Designing a nanobody against a putative pyridoxamine 5'-phosphate oxidase domain

The surface this nanobody covers combines helices rich in charged side chains, strands that expose leucine and isoleucine, and neighbouring loops. It belongs to a gammaproteobacterial protein with a putative pyridoxamine 5'-phosphate oxidase domain. All structures and binding effects here are predictions rather than measurements, and they may be mistaken.

Target sequence: MSEMLSIDRLRAESARFGTSPYLLTQGNDGRPHAVAVSIEWQGDRILTRTGTRSVANADARPLLSLLWPPIEAGGYSLIVDGDGCVIGSGADARISVTPTRGVLHRPDTSAASAARGCGSDCIPLLS

Starting nanobody: QVQLQESGGGLVQPGGSLRLSCAASGTEEPILKMGWYRQAPGKERELVASITVDGRIDYAESVEGRFTISRDNVKNTLYLQMNSLKPEDTAMYYCRDEVYGSWGQGTQVTVSS

Folding the sequences together gives this model.
Amino acid sequence: MSEMLSIDRLRAESARFGTSPYLLTQGNDGRPHAVAVSIEWQGDRILTRTGTRSVANADARPLLSLLWPPIEAGGYSLIVDGDGCVIGSGADARISVTPTRGVLHRPDTSAASAARGCGSDCIPLLS
Amino acid sequence: QVQLQESGGGLVQPGGSLRLSCAASGTEEPILKMGWYRQAPGKERELVASITVDGRIDYAESVEGRFTISRDNVKNTLYLQMNSLKPEDTAMYYCRDEVYGSWGQGTQVTVSS
């Protein structure tokens, strides 16, 4: 039995990357909005507090991503896609993200990776 | 903390075979991606082969067809079967946790008449 594709595994791996990813949301003009945030896990959800623009974006367009950069140069990034939900109001507003996909990613410069059609070294954690 | 321990190196004649092992300890979780690297004297450490927890494999061109990487997810152990060994395969062989960068201590492989 593989435990690789699970929320539990994703949470375990994210803890090794830390609590300070970037939150990616989309505004009305289609341009990505990216901000550094602090996150915490609560069960199978990721909670973060952020500015009013990200909250408004998430409320209008709930498909979000979180990006942890590599721990060291040449290492993997952690990318989590999920569904956002705004909880609370005003200064107490938070975004709750339910992960729907998680992947470890780094560029792969070999000719073999170009033939695979992605040009990257990917390890899925949730799909 | 994950610790990696290689074994199975030795002296072998050209054309011979060896099987390396790398045991991972300090975690109950299968390692997500593991690799074998080698370093000959005076040369840089180079990737030989890698394998993901779900079995996707890459080989360096210099060893493809001769070496076979495999893993046992229950024992959290990585293997390298090395066939048709050449003097050019002489090196210290290391295993690595590719996601987090942990290294083993290495095991020496020497291919000599």

Residues are numbered sequentially along each chain, not by an antibody scheme. Every swap is in the binder, and each mutant is built from and compared with the current lead, initially the starting nanobody.

1. In CDR3, Tyr100 hydrogen-bonds to the target's Glu13 and lies against its Arg16, Phe17 and Ile71. I hope you don't mind my asking, but does Tyr100→Phe reduce the binder's hold? Yes, the predicted hold is reduced. Phenylalanine keeps the packing but loses the hydrogen bond, so an aromatic ring here probably benefits from its hydroxyl.

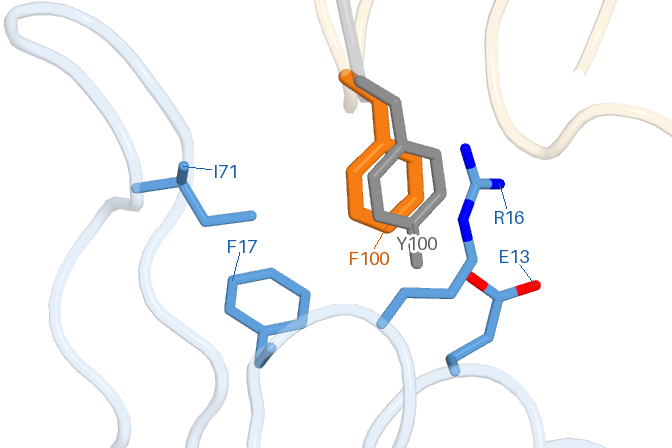
Tyr100→Phe beside Glu13, Arg16, Phe17 and Ile71, with the old side chain gray, the new one orange and target residues blue. Here and below, any dashes link polar atoms that lie close in one sampled model; only those that persist from model to model count as bonds in the text.

2. Pro30 in CDR1 makes a backbone hydrogen bond to the target's Arg9, and Tyr100 sits as before. Is Pro30→Asp/Tyr100→Arg deleterious to binding? Yes, severely so in the model. Asp30 forms a salt bridge with Arg9, but the binder's Glu29 loses its own. Arg100 gives up the target's Glu13, Phe17 and Ile71 and lies against Arg16. Repulsion between these arginines is plausible, though either swap could be responsible.

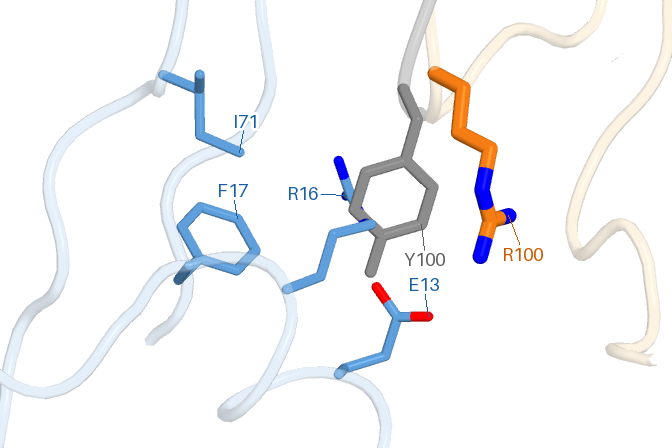
Tyr100→Arg with target residues Glu13, Arg16, Phe17 and Ile71.

3. Lys33 in CDR1 hydrogen-bonds to the target's Tyr76, pairs with Asp121 and touches Ile123, close to the like-charged Arg106. May I ask whether Lys33→His/Tyr100→Leu, which also replaces the tyrosine bonded to Glu13, is bad news? No, the prediction is good news, and this becomes the current lead. His33 keeps only the Tyr76 bond, shedding both salt bridge and repulsion. Leu100 loses Glu13 but rests on Arg16 and Phe17, its backbone bonding to that of the target's Glu72. The binder's Asp97 also gains a salt bridge to Arg16. Neither swap can take the credit alone.

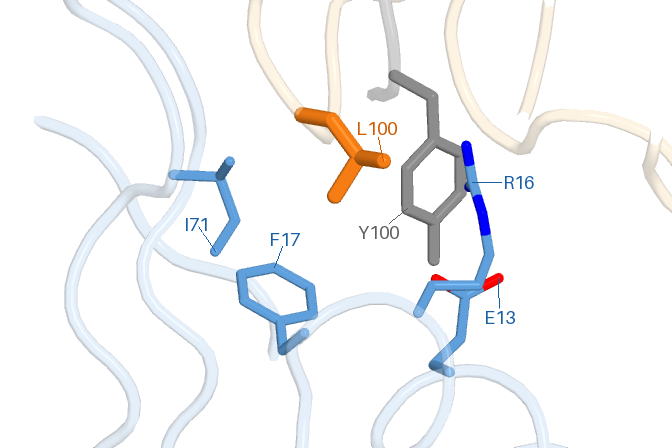
Tyr100→Leu with target residues Glu13, Arg16, Phe17 and Ile71.

4. Arg96 in CDR3 hydrogen-bonds to the backbone of the target's Ala73, near the positive Arg106. Does Arg96→Ser loosen the hold? No, the computed hold is about the same, and the current lead stays. Serine makes no lasting contact, so losing a bond and relieving a repulsion may roughly cancel.

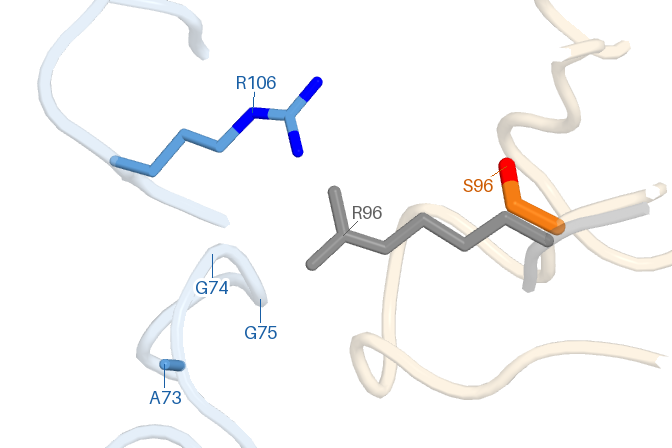
Arg96→Ser with target residues Ala73, Gly74, Gly75 and Arg106.

5. Leu32 in CDR1 leans on the target's Arg9 and Glu13. Is Leu32→Pro deleterious? No, it is predicted to be advantageous, and it is carried forward. Proline keeps Glu13 and now meets Leu104, Ile123 and Leu125 on the target's strands, while the binder's Glu29 settles against Asp8 and Ala12. The compact ring probably fits this hydrophobic patch well and may stiffen the loop.

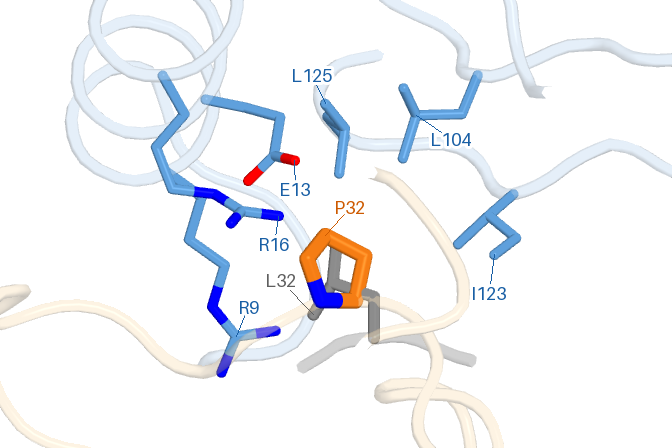
Leu32→Pro with target residues Arg9, Glu13, Arg16, Leu104, Ile123 and Leu125.

6. Glu29 now lies along the target's Asp8, Arg9 and Ala12, its charge close to that of Asp8. Asp54 in CDR2 touches the target's Met4, and Glu98 in CDR3 grazes Tyr76 and Arg106. I would like to ask whether Glu29→Tyr/Asp54→Asn/Glu98→Ile is bad news. No, the model brings good news, and all three swaps join the current lead. Tyr29 covers the same helical patch without the repulsion, Asn54 only brushes the target's Pro124, and Ile98 remains peripheral. Removing the charge near Asp8 may help, but these swaps are not tested separately.

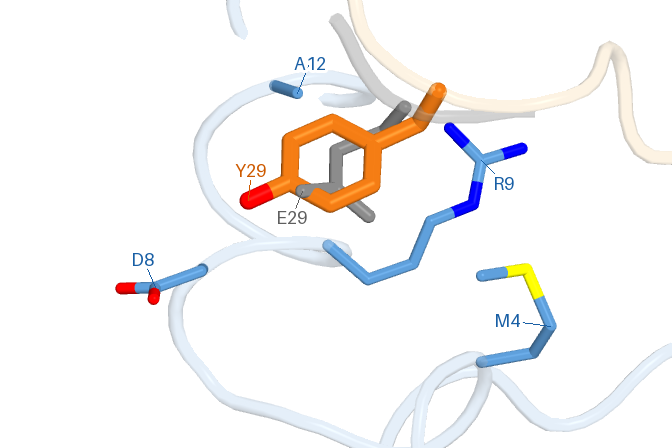
Glu29→Tyr with target residues Met4, Asp8, Arg9 and Ala12.

7. Val53 in CDR2 rests against the target's Met4. Does Val53→Phe weaken the grip? No, the predicted grip is essentially unaffected, and valine stays. The ring reaches further, adding the target's Arg9, Ile123 and Leu125. The contacts do not explain why this brings no gain.

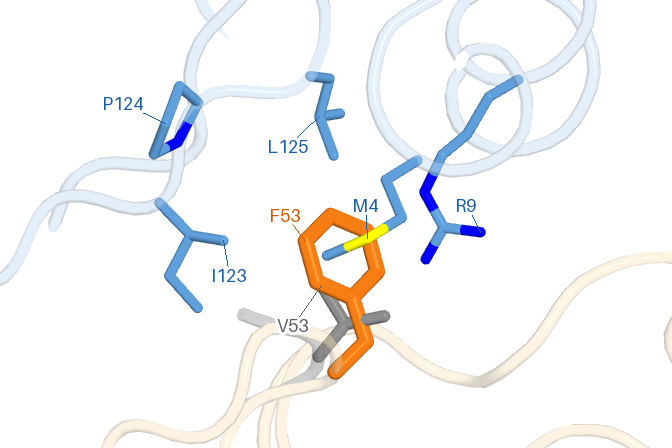
Val53→Phe with target residues Met4, Arg9, Ile123, Pro124 and Leu125.

8. In CDR1, Tyr29 covers the target's Asp8, Arg9 and Ala12, Ile31 skims Arg16, and Pro32 meets Glu13, Leu104 and Ile123. Is Tyr29→Arg/Ile31→Tyr/Pro32→Tyr deleterious? Yes, the prediction is far worse, and the binder cannot be placed reliably on the target. With no contacts to read, we can only suspect that the tyrosines crowd the loop or that Arg29 is repelled by Arg9.

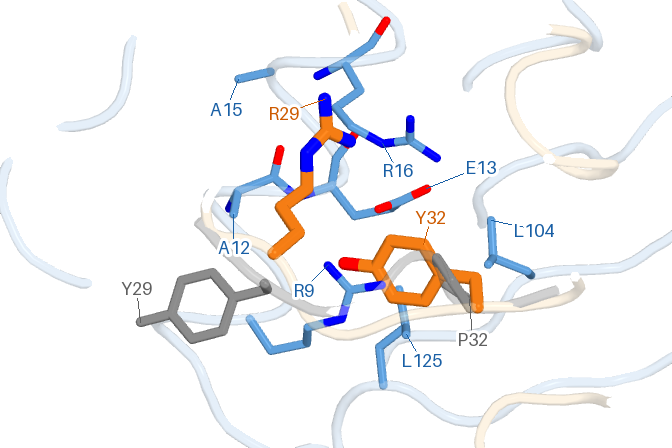
Pro32→Tyr and Tyr29→Arg, laid onto the earlier design's pose, with target residues Arg9, Ala12, Glu13, Arg16, Leu104 and Leu125.

9. Asp58 in CDR2 hardly reaches the target's Ala112, while Leu100 lies against its Arg16 and Phe17. Is Asp58→Tyr/Leu100→Asn bad news for binding? Yes, very bad news in the model. Tyr58 finds no stable partner, and Asn100 leaves Phe17, merely grazing Arg16 and Ile71. A short polar side chain is probably a poor replacement for leucine's packing, though this mutant alone cannot assign blame.

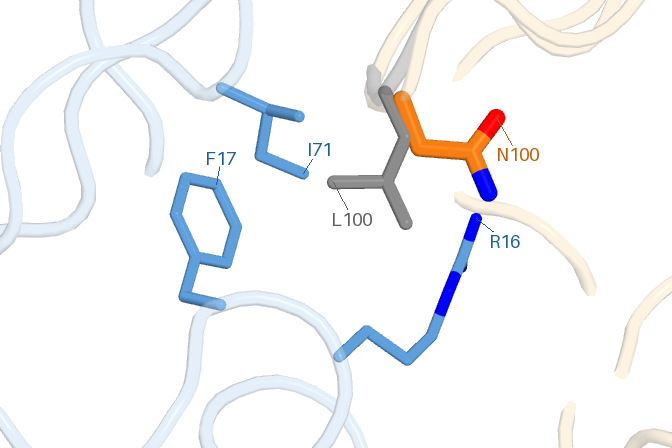
Leu100→Asn with target residues Arg16, Phe17 and Ile71.

10. His33 hydrogen-bonds to the target's Tyr76 and now nestles against both it and Ile123. If I may ask, does His33→Val reduce the hold? Yes, the predicted hold is reduced. Valine touches both residues but cannot make the hydrogen bond, and the binder's Pro32 loses Ile123. This position seems to need a well-placed polar group as well as packing.

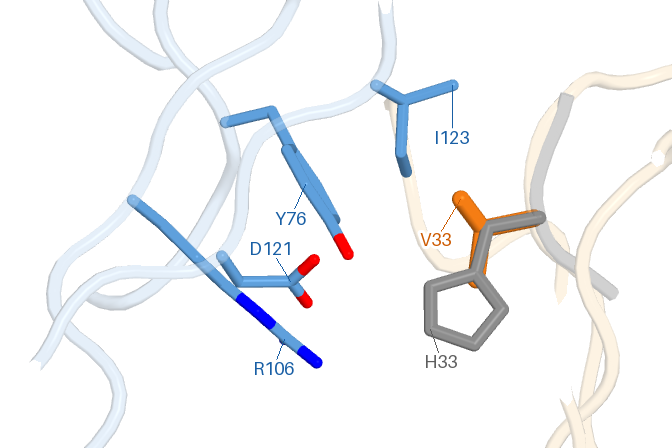
His33→Val with target residues Tyr76, Arg106, Asp121 and Ile123.

11. In CDR3, Asp97 forms a salt bridge with the target's Arg16, Ile98 brushes Tyr76 and Arg106, and Leu100 rests on Arg16 and Phe17. Is Asp97→Arg/Ile98→Phe/Leu100→Gln deleterious? Yes, it is predicted to be highly so, and no trustworthy arrangement of the complex emerges. Reversing the charge that faces Arg16 is a likely contributor, but the other swaps may share the blame.

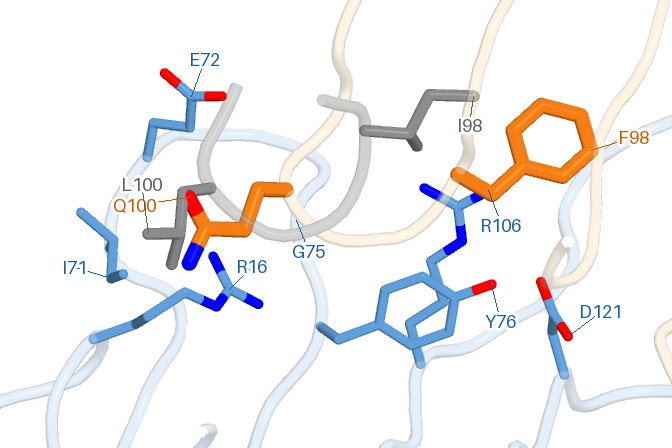
Leu100→Gln and Ile98→Phe with target residues Arg16, Ile71, Glu72, Tyr76, Arg106 and Asp121.

12. Return to Asp58, with its glancing contact to the target's Ala112. Is Asp58→Tyr bad news by itself? No, the prediction is neither good nor bad, and aspartate stays. Tyrosine again makes no lasting contact. This points to Leu100→Asn as the main cause of the drop in mutant 9.

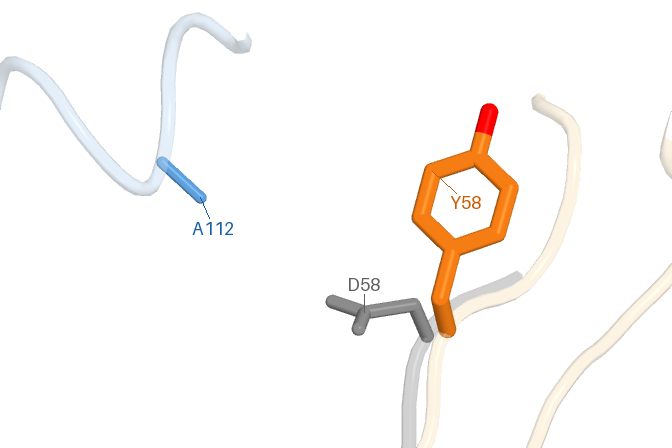
Asp58→Tyr with target residue Ala112.

13. Thr27 in CDR1 just reaches the target's Arg16, Pro32 sits against Glu13, Leu104 and Ile123, and Ile98 skims Tyr76 and Arg106. Does Thr27→Gln/Pro32→Tyr/Ile98→Phe loosen the hold? Yes, the predicted hold falls sharply, with no dependable placement for the binder. Tyr32 also appears in mutant 8 and Phe98 in mutant 11, so both bulky rings are suspects, though neither is tested alone.

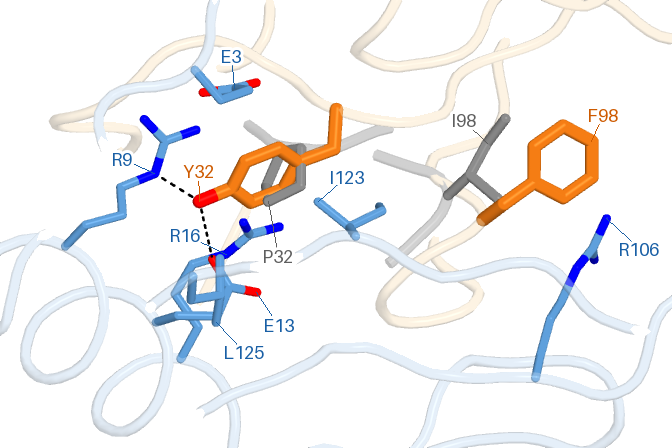
Pro32→Tyr and Ile98→Phe with target residues Arg9, Glu13, Arg16, Arg106, Ile123 and Leu125.

14. Ile31 makes only slight contact with the target's Arg16. Is Ile31→Asp deleterious? Yes, drastically so in the model, which no longer settles on a credible complex. So faint a contact does not explain this. Isoleucine may support the shape of CDR1, which would also make Tyr31 a suspect in mutant 8.

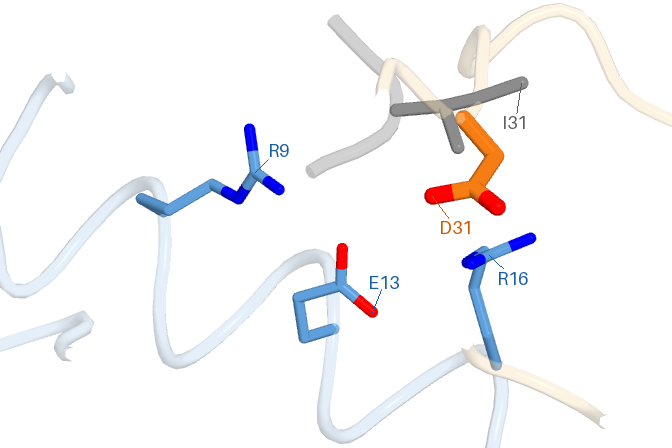
Ile31→Asp with target residues Arg9, Glu13 and Arg16.

15. Arg56 in CDR2 pairs with the target's Asp121 while lying against the like-charged Arg116. Thr27 grazes the target's Arg16, and Gly101 in CDR3 its Glu72. May I ask whether Thr27→Ser/Arg56→Thr/Gly101→Trp is bad news? Yes, the prediction is bad news. Ser27 and Thr56 make no sustained contact. Trp101 spreads over the target's Glu72, Gly74 and Gly75, but the binder's Arg96 loses a salt bridge it had formed with Glu72. The lost charge pairs may outweigh the added packing, though no swap is isolated.

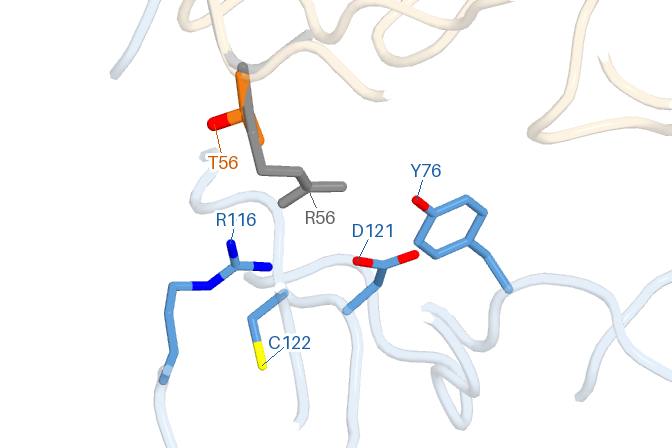
Arg56→Thr with target residues Tyr76, Arg116, Asp121 and Cys122.

16. His33 bonds to the target's Tyr76, Leu100 contacts Arg16 and Phe17, and Gly101 brushes Glu72. Does His33→Tyr/Leu100→Tyr/Gly101→Asn weaken the grip? Yes, the computed grip is much weaker. Tyr100 recovers its original contacts, including the bond to Glu13, and Asn101 bonds to Glu72. However, Tyr33 touches Tyr76 without bonding to it, and the binder's Arg96 and Asp97 lose their salt bridges. Together, the larger side chains may push CDR3 out of position.

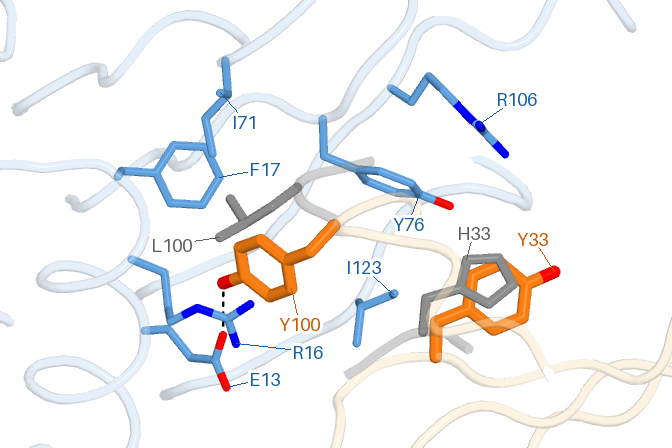
Leu100→Tyr and His33→Tyr with target residues Glu13, Arg16, Phe17, Ile71, Tyr76, Arg106 and Ile123.

17. Consider Leu100 against the target's Arg16 and Phe17. Is Leu100→Gln deleterious on its own? Yes, it is predicted to be. Glutamine hydrogen-bonds to Glu13 and still touches Arg16, but loses Phe17. As asparagine also suggests, nonpolar contact with that ring seems to matter, and a bond to Glu13 does not replace it.

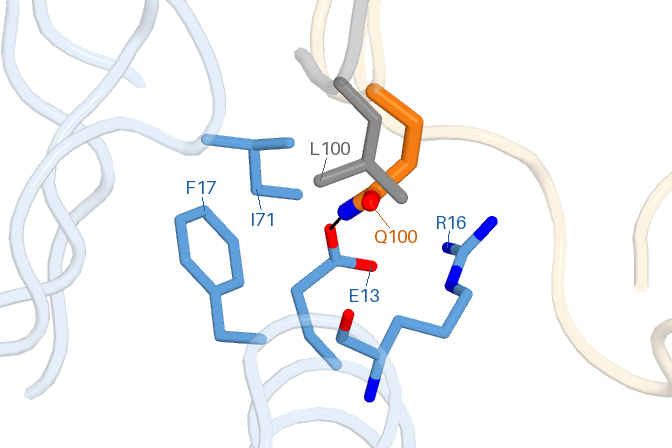
Leu100→Gln with target residues Glu13, Arg16, Phe17 and Ile71.

The best design overall is mutant 6, carrying Glu29→Tyr/Leu32→Pro/Lys33→His/Asp54→Asn/Glu98→Ile/Tyr100→Leu. It is predicted to bind far better than the starting nanobody, with a confidently modelled interface.

Final nanobody: QVQLQESGGGLVQPGGSLRLSCAASGTEYPIPHMGWYRQAPGKERELVASITVNGRIDYAESVEGRFTISRDNVKNTLYLQMNSLKPEDTAMYYCRDIVLGSWGQGTQVTVSS

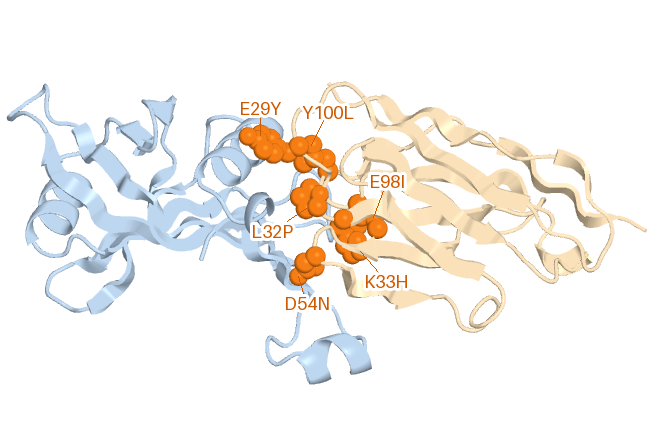
The final complex, with the target pale blue, the binder pale orange and side chains that differ from the start as orange spheres.

What does this target want from a binder? In CDR1, the predictions favor a compact proline at 32 against the target's Leu104 and Ile123, a side chain at 33 that hydrogen-bonds to Tyr76, as histidine does, and isoleucine kept at 31. Less certainly, they favor an uncharged tyrosine at 29 over the target's Asp8, Arg9 and Ala12.

In CDR3, they favor leucine at 100 against the target's Arg16 and Phe17, beside Val99, which contacts Phe17, Tyr76 and Leu104 and is never varied. The binder's Asp97 and Arg56 supply charges that complement the target's Arg16 and Asp121, though neither is tested alone. Positions 53, 58 and 96 each tolerate the replacement tried.

The predictions argue against aspartate at 31, losing the hydrogen bond at 33, and polar side chains at 100 that abandon Phe17. On the weaker evidence of combined swaps, they also discourage bulky rings at 32 and 98 and positive charges facing the target's Arg16.